# Nanobody variants against dTTP/UTP pyrophosphatase

The target was dTTP/UTP pyrophosphatase.

Target sequence: MNREIILASSSPRRVELLKQIGLPFRVFCCEVDETPPPGLNPGQLVELLAERKAAGIAGKVDRGIVLGADTVVVCQGQLLGKPLDAEDAARMLGKLQGGAHEVYTGVALVEAESGRRSVTHEKTVVYFRPLGENEIRRYAATGEPLDKAGAYAVQGLAAVFIHRLEGCYTNVVGLPLARLAVMLKEFGYEVL

Starting nanobody, numbered sequentially along the chain: EVQLVESGGGLVQPGGSLRLSCAASRFKIRVYSMYWVRQAPGKGLEWVSEIFPGDGSTKYPDSVKGRFTISRDNAKNTLYLQMNSLRPEDTAVYYCAAGLLPRYSGPGRPIIAYRGQGTLVTVSS

Predicted starting complex, target first:
């Protein structure tokens, strides 16, 4: 009997990704301190925050494999958060258009029974084709960017902006499924 | 409310031993890195031991390696520090702490999630 997977995230995208691969899970998340210590590169940052989320839930349940994740977008060395409004989304998209940026997602698995864990990250380079001001404004006006780091959703309307990916597509969505499958094998959990 | 409560401090002669305990309530120590840190009079905090979650591996600075042993009892939710061959320079307030660190490590500053009030250890003739 496979052990229970507990997703320590309320992200609809991560929920849908786990559903996509038929992985049984339940959601259990709570607020954690996401204040990063100074001096972390993006990979270290997302690993730390993913681990915080997973460990926080693992300490509140008796058993299961707790999955934590955290995603950041980096453009020209700068972290891009969620836009404040449509105009801020347009500003961010103006930085992203016609160039490359990086998406990092940290993944943490914590076995609640023991505290045993596996923590890593995935990096994907995303290339936007050149975008005109009108395209950017029309996309920002849809509202799709407002709850997304970097002001876009790769699974949504912004798919028409993305010329190329170097790396894992599901990492850009919010959870690198191929890496997750490898990590789950370390705990004796087979996805397929 | 999460609490860490240290005990076992006191006055001891050089060369002696003490065992510190730290009882945790309202969170499970098995999922955190657990630390003992100390602060000597007029000095900053110094890490003196760390025990990692999961495999229970430990780390010590050279100043205490071979003399101090950190351990945990996950069933009792209690952390311990066995201190042997104590020296006057070990005199300090000792704190129990819980946190998470980036995956690379070395002596440094833990990301403290919780810390106790401390217990005084005095090593003196």
């Amino acid at each position: 009997m496979n052990r229970e997977i507990i997703l320590a995230s309320s992200s609809p995208r991560r929920v849908e990704l786990l559903k996509q691969i038929g992985l049984p899970f339940r959601v259990f998340c709570c607020e954690v301190d996401e204040t990063p210590p100074p001096g972390l590169n993006p990979g270290q940052l997302v690993e730390l925050l993913a681990e915080r989320k997973a460990a926080g839930i693992a300490g509140k349940v008796d058993r299961g494999i707790v999955l934590g994740a955290d995603t950041v977008v980096v453009c020209q060395g700068q972290l891009l958060g969620k836009p404040l409004d449509a105009e801020d989304a347009a500003r961010m998209l103006g930085k992203l258009q016609g160039g490359a940026h990086e998406v990092y997602t940290g993944v943490a698995l914590v076995e609640a029974e023991s505290g045993r864990r596996s923590v890593t990250h995935e990096k994907t380079v995303v290339y936007f084709r050149p975008l005109g001001e009108n395209e950017i404004r029309r996309y920002a006006a849809t509202g799709e960017p407002l709850d997304k780091a970097g002001a876009y959703a790769v699974q949504g309307l912004a798919a028409v902006f993305i010329h190329r990916l170097e790396g894992c597509y599901t990492n850009v969505v919010g959870l690198p499924l191929a890496r997750l499958a490898v990590m789950l094998k370390e705990f004796g959990y087979e996805v397929l | 409310e999460v609490q860490l409560v240290e005990s076992g401090g006191g006055l001891v002669q050089p060369g002696g031993s003490l065992r510190l305990s730290c009882a945790a309530s309202r969170f499970k120590i098995r999922v955190y890195s657990m630390y003992w840190v100390r602060q000597a009079p007029g000095k900053g905090l110094e890490w003196v031991s760390e025990i990692f979650p999961g495999d229970g591996s430990t780390k010590y600075p050279d100043s205490v390696k071979g003399r101090f042993t950190i351990s945990r009892d996950n069933a009792k939710n209690t952390l311990y520090l066995q201190m042997n061959s104590l020296r006057p320079e070990d005199t300090a307030v000792y704190y129990c702490a819980a946190g998470l660190l980036p995956r690379y490590s070395g002596p440094g500053r833990p990301i403290i999630a919780y810390r106790g009030q401390g217990t005084l250890v005095t090593v003196s003739s």

All structures and binding outcomes described here were predicted by computer, not measured.

## Round 1: G54->K

The change G54->K, in the binder's CDR2, was predicted to impair binding. The glycine had only grazed target residues S114, G115 and R116, and the lysine variant could not be placed reliably on the target. A long, positive side chain may have been hard to accommodate beside R116.

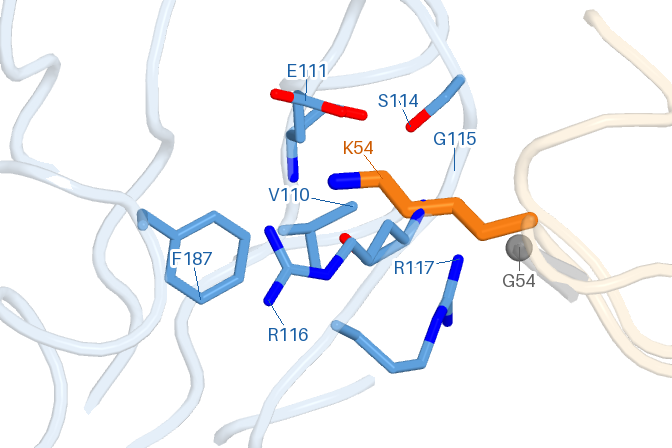
G54->K laid onto the lead's pose near target S114, G115 and R116, with the old side chain gray, the new one orange and target residues blue. Only one of the repeated predictions is pictured each time, with dashes for its possible hydrogen bonds; the text goes by what most predictions agree on, which may be fewer bonds.

## Round 2: L100->Q

With L100->Q in CDR3, the modelled interaction got weaker. The leucine had rested against E51 and R52 on a target helix, whereas glutamine left the binding arrangement uncertain. These charged residues have nonpolar stems, which probably suited leucine better than a polar amide.

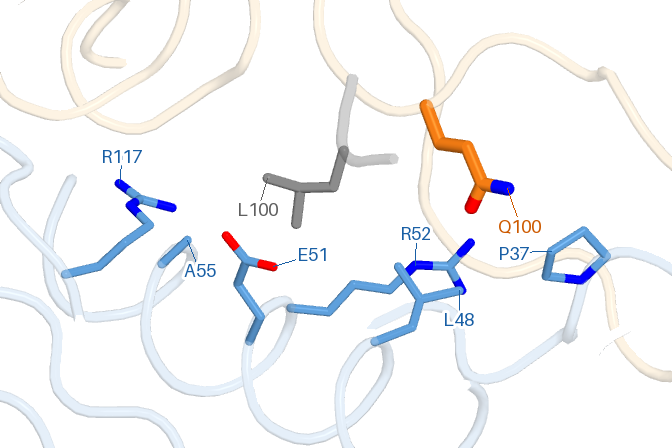
L100->Q overlaid on the lead's pose, with target L48, E51 and R52.

## Round 3: V31->W

The CDR1 variant V31->W ranked lower than the current lead. Valine had nestled against target A55, A58 and G59 while its backbone hydrogen-bonded to R117. No dependable complex emerged with tryptophan, suggesting that its rings were too bulky for such a close approach to the helix.

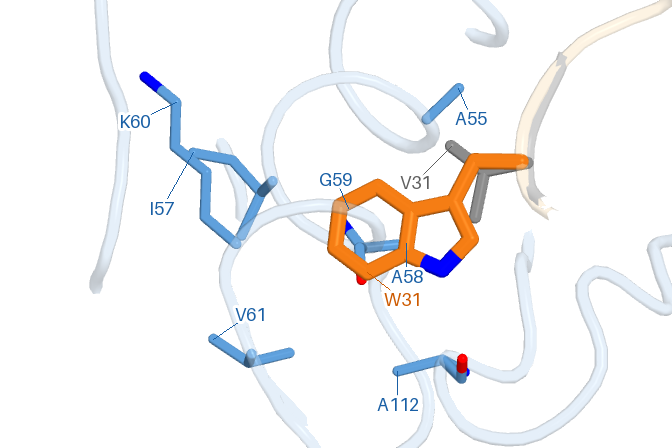
V31->W overlaid on the lead's pose, beside target A55, A58 and G59.

## Round 4: I111->P

I111->P, in CDR3, underperformed in silico. Isoleucine had made hydrophobic contact with target P37 and L48, and the variant had no well-defined placement. Proline may have removed that contact, distorted the loop with its constrained backbone, or both.

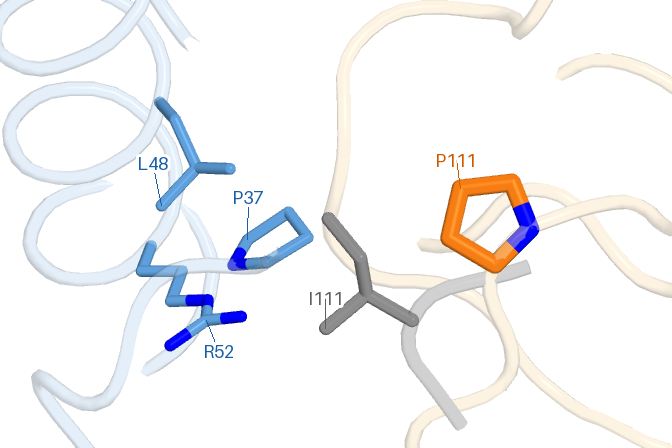
I111->P with target P37, L48 and R52.

## Round 5: R103->S

The predicted effect of R103->S in CDR3 was negative. Arginine had formed a salt bridge with target E51 and lain against V119. The variant's contacts could not be assigned, but a short, neutral serine would be unlikely to replace either interaction.

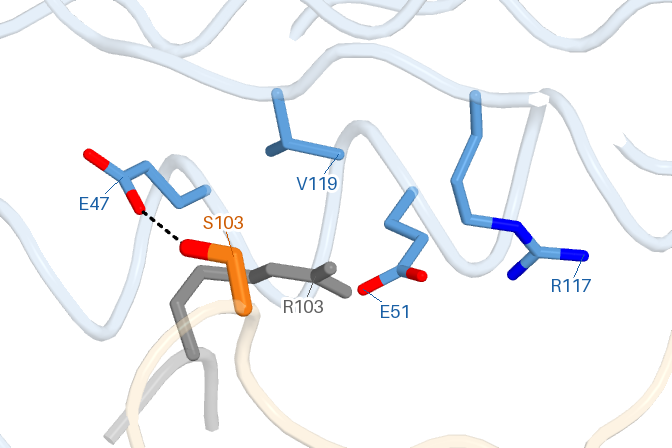
R103->S with target E47, E51 and V119.

## Round 6: P53->N

In CDR2, P53->N weakened the modelled interaction. The proline ring had leaned on R117 in a target strand, and asparagine gave no trustworthy pose. Proline may have contributed both a nonpolar surface and a restraint on the loop's shape.

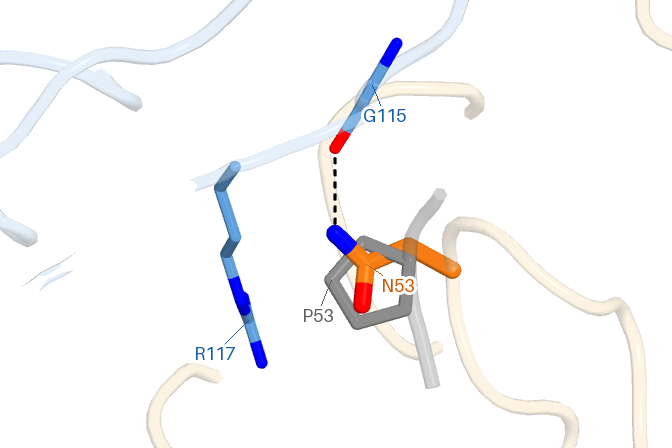
P53->N beside target G115 and R117.

## Round 7: R30->Y and G54->T

Together, R30->Y and G54->T ranked lower. In CDR1, R30 had hydrogen-bonded to the target backbone at A58, V61 and A112, a span that tyrosine's hydroxyl could hardly cover. Threonine added a branched side chain where glycine had skimmed target S114 to R116. The variant's position was unresolved, and neither change could be blamed alone.

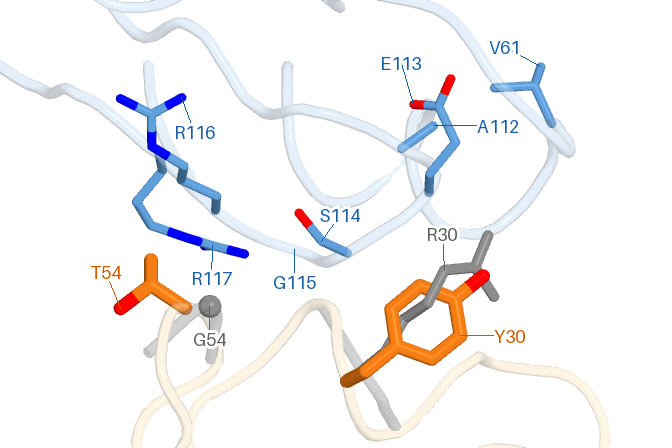
R30->Y and G54->T overlaid on the lead's pose, near target V61, A112, S114 and R116.

## Round 8: R103->Y and Y104->Q

The neighboring CDR3 changes R103->Y and Y104->Q were predicted to impair binding. They removed the charge that had paired with target E51 and the aromatic ring that had met Q44. Either loss could have mattered, and there was no reliable structure to show what the replacements did.

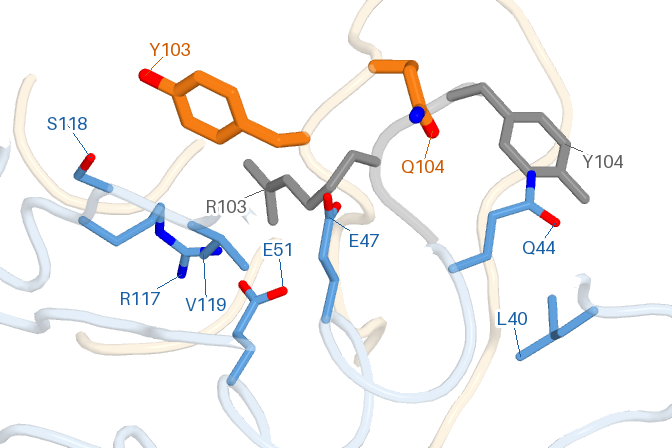
R103->Y and Y104->Q with target Q44, E47, E51 and V119.

## Round 9: V31->Q and P53->R

Combining V31->Q with P53->R had a negative predicted effect. Glutamine brought a longer, polar group to valine's site against target A55, A58 and G59, while arginine put a like charge where proline had met R117. Both mismatches were plausible, but the changes were not separated and the binding geometry remained uncertain.

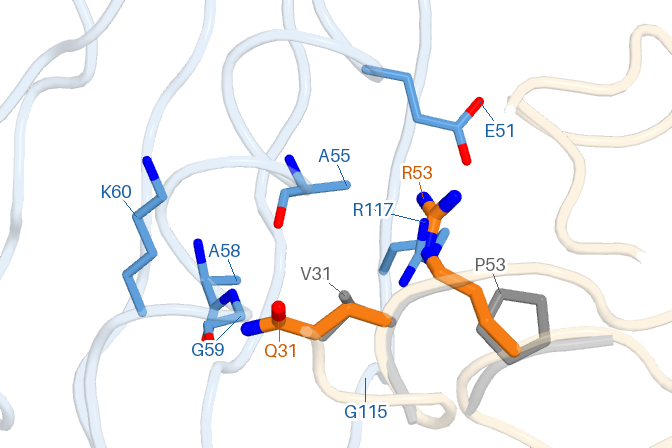
V31->Q and P53->R overlaid on the lead's pose, with target A55, A58, G59 and R117.

## Round 10: V31->F and L100->P

The variant carrying V31->F and L100->P underperformed in silico, and no convincing complex was obtained. Phenylalanine may have crowded the target helix around A58 and G59, as proposed for tryptophan. Equally, proline may have bent CDR3 or given up leucine's contact with target E51 and R52.

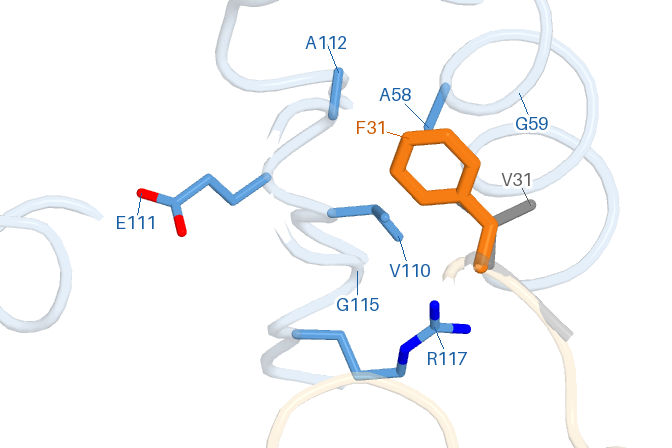
V31->F overlaid on the lead's pose, among target A58, G59, A112 and R117.

## Round 11: G54->N

G54->N ranked lower, leaving the starting design as the current lead. Glycine's faint contact with target S114, G115 and R116 gave way to an ill-defined pose. Taken with the lysine result, this suggested a limit on space or backbone shape, since asparagine carries no charge.

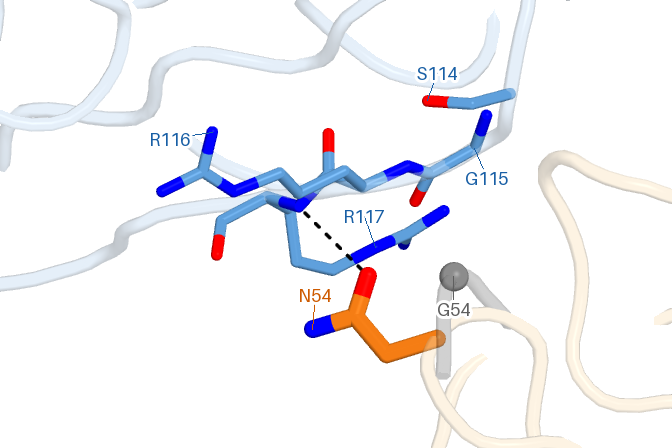
G54->N beside target S114, G115, R116 and R117.

## Round 12: G54->A and A113->E

With G54->A and A113->E, the modelled interaction got much stronger, and both changes were carried forward. Binder A54 formed a main-chain hydrogen bond with the backbone of target S114 and settled against R116, where glycine had made only glancing contact. In CDR3, A113 had lacked a steady partner, but the new glutamate lay along target R52 and formed a salt bridge with it.

Elsewhere, binder Y32 gained contact with target A55, while binder P53 and I111 parted from R117 and P37, respectively. A methyl group seemed to fit where larger groups had not, and the glutamate supplied a complementary charge. Neither change was tested alone, so their shares of the gain remained unknown.

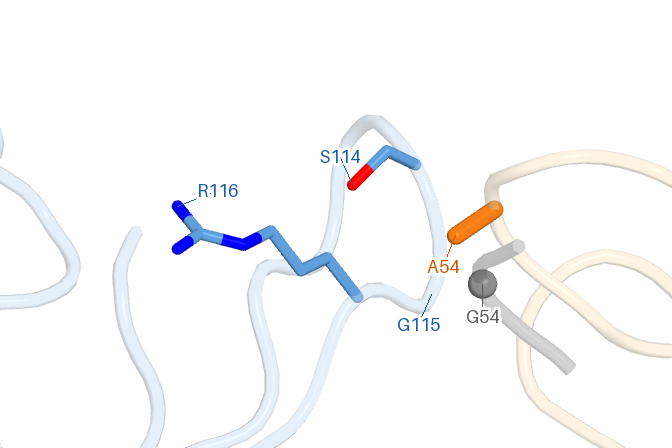
G54->A with target S114, G115 and R116.

## Round 13: S105->F

S105->F, in CDR3, was predicted to improve binding and joined the current lead. Serine had made no lasting contact with the target, whereas phenylalanine reached L40 in a target loop. Covering this hydrophobic side chain with an aromatic ring probably added useful buried surface.

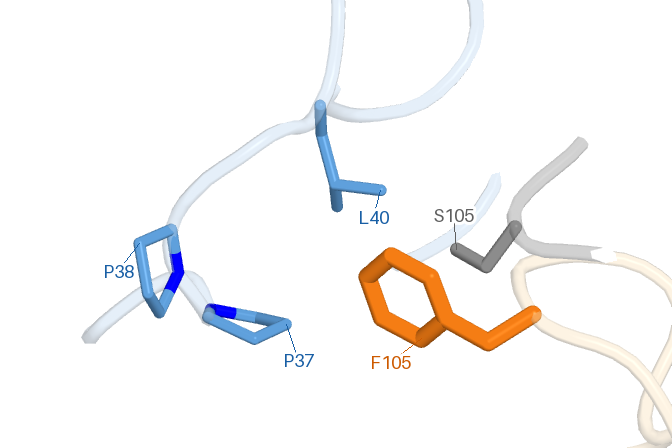
S105->F near target P37, P38 and L40.

## Round 14: L101->G

The CDR3 variant L101->G outperformed the current lead in silico and replaced it. In the preceding lead, L101 had touched target R117 and hydrogen-bonded through its backbone to E51. Glycine kept no persistent contact, so local interactions did not explain the gain.

Farther away, binder R30 gained a hydrogen bond to the target's D62 backbone and contact with target E113. Binder V31 exchanged target V110 for A112, and binder L100 lost L48. A smaller, more flexible residue may have let the loops settle more favorably.

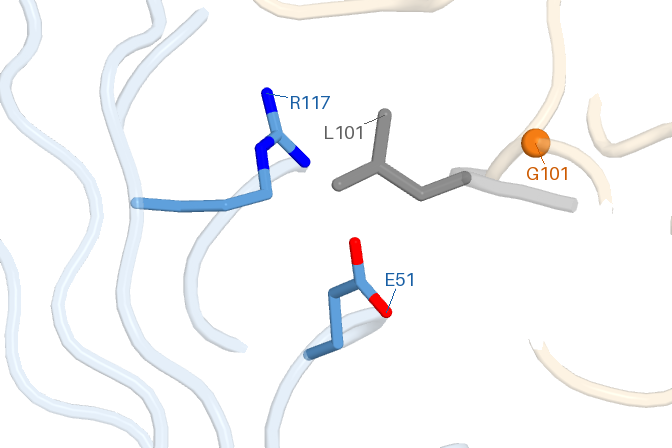
L101->G with target E51 and R117.

## Round 15: R30->D and F105->Y

The pair R30->D and F105->Y ranked far lower, and its placement on the target was unreliable. R30 had hydrogen-bonded to the backbone of target V61, D62, A112 and E113. An aspartate side chain could not donate such bonds and may have been repelled by this acidic region. Tyrosine added a hydroxyl to the ring that had covered target P37 and L40, but its separate effect was unknown.

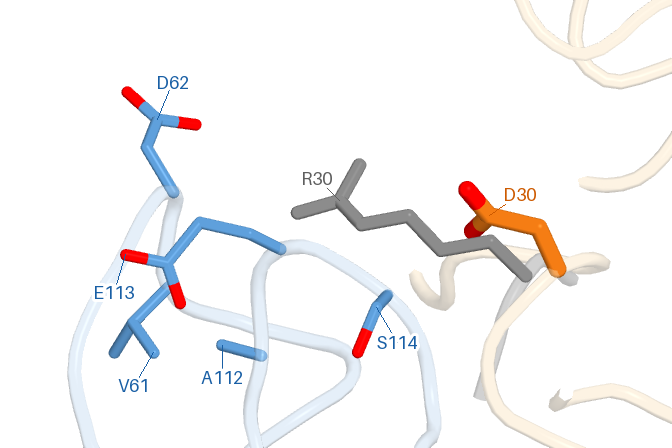
R30->D overlaid on the lead's pose, near target V61, D62, A112 and E113.

## Round 16: F105->R and E113->N

The predicted effect of the binder changes F105->R and E113->N was strongly negative. Arginine lost phenylalanine's contact with target P37 and L40 and found no stable alternative. Asparagine merely brushed target R52, without the salt bridge. Binder I111 regained target P37, but this did not compensate. The hydrophobic loss, the ionic loss or both probably accounted for the decline.

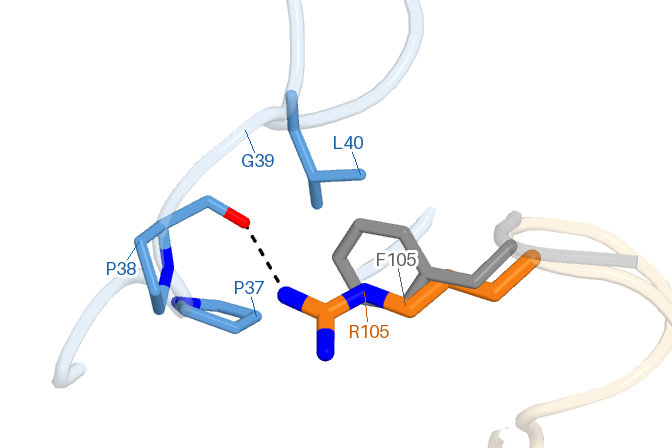
F105->R beside target P37, P38, G39 and L40.

## Round 17: V31->I

V31->I made the modelled interaction weaker and was not kept. Isoleucine retained the backbone hydrogen bond to target R117 and contact with A58, G59 and A112, adding A55 and V110 while losing G115. However, neighboring binder R30 lost its hydrogen bond to the target's V61 backbone. Even one extra carbon may have nudged CDR1 out of place, so touching more residues did not imply a better fit.

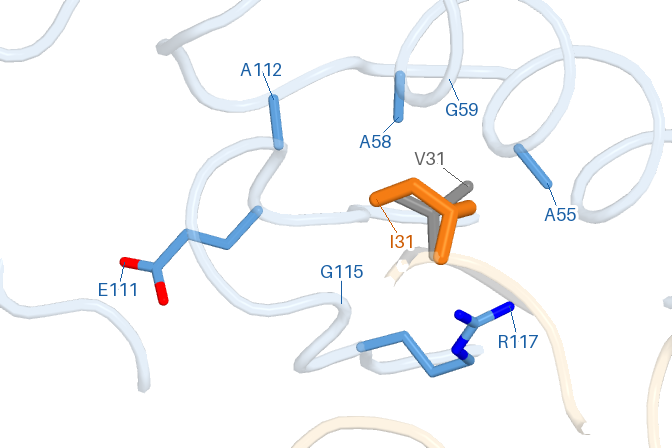
V31->I among target A55, A58, G59, A112 and R117.

## The resulting design and the target's preferences

The best design overall combined G54->A, L101->G, S105->F and A113->E. It ranked far higher than the start, and its interface was predicted with confidence.

Final sequence: EVQLVESGGGLVQPGGSLRLSCAASRFKIRVYSMYWVRQAPGKGLEWVSEIFPADGSTKYPDSVKGRFTISRDNAKNTLYLQMNSLRPEDTAVYYCAAGLGPRYFGPGRPIIEYRGQGTLVTVSS

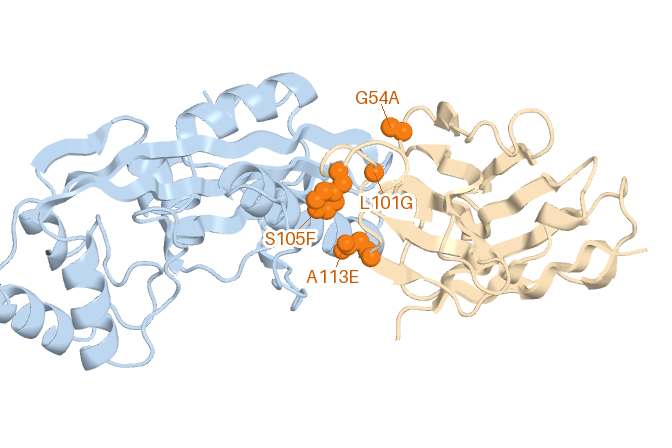
The whole final complex, with the target pale blue, the binder pale orange and side chains that differ from the start as orange spheres.

In CDR1, the predictions favored arginine at binder position 30, donating hydrogen bonds to the target backbone, and a compact valine at 31 against target A58 and G59. Binder K28 added a salt bridge to D62, and Y32 met A55, although neither was varied. In CDR2, they favored proline at 53 and a small residue at 54, beside target S114 to R116.

In CDR3, they favored hydrophobic side chains at 100, 105 and 111, facing target E51 and R52, P37 and L40, and L48, respectively, with glycine rather than leucine at 101. Binder Y104 combined aromatic contact with hydrogen bonding along the target helix. Complementary charges completed the interface: binder R103 paired with target E47 (E51 in the starting design), and binder E113 with target R52.

The predictions argued against enlarging binder residue 31, putting lysine or asparagine at 54, placing polar amides at 53 or 100, shortening R103 to serine, or introducing proline at 111. The largest predicted losses came from paired changes that replaced F105 together with either R30 or the binder's E113.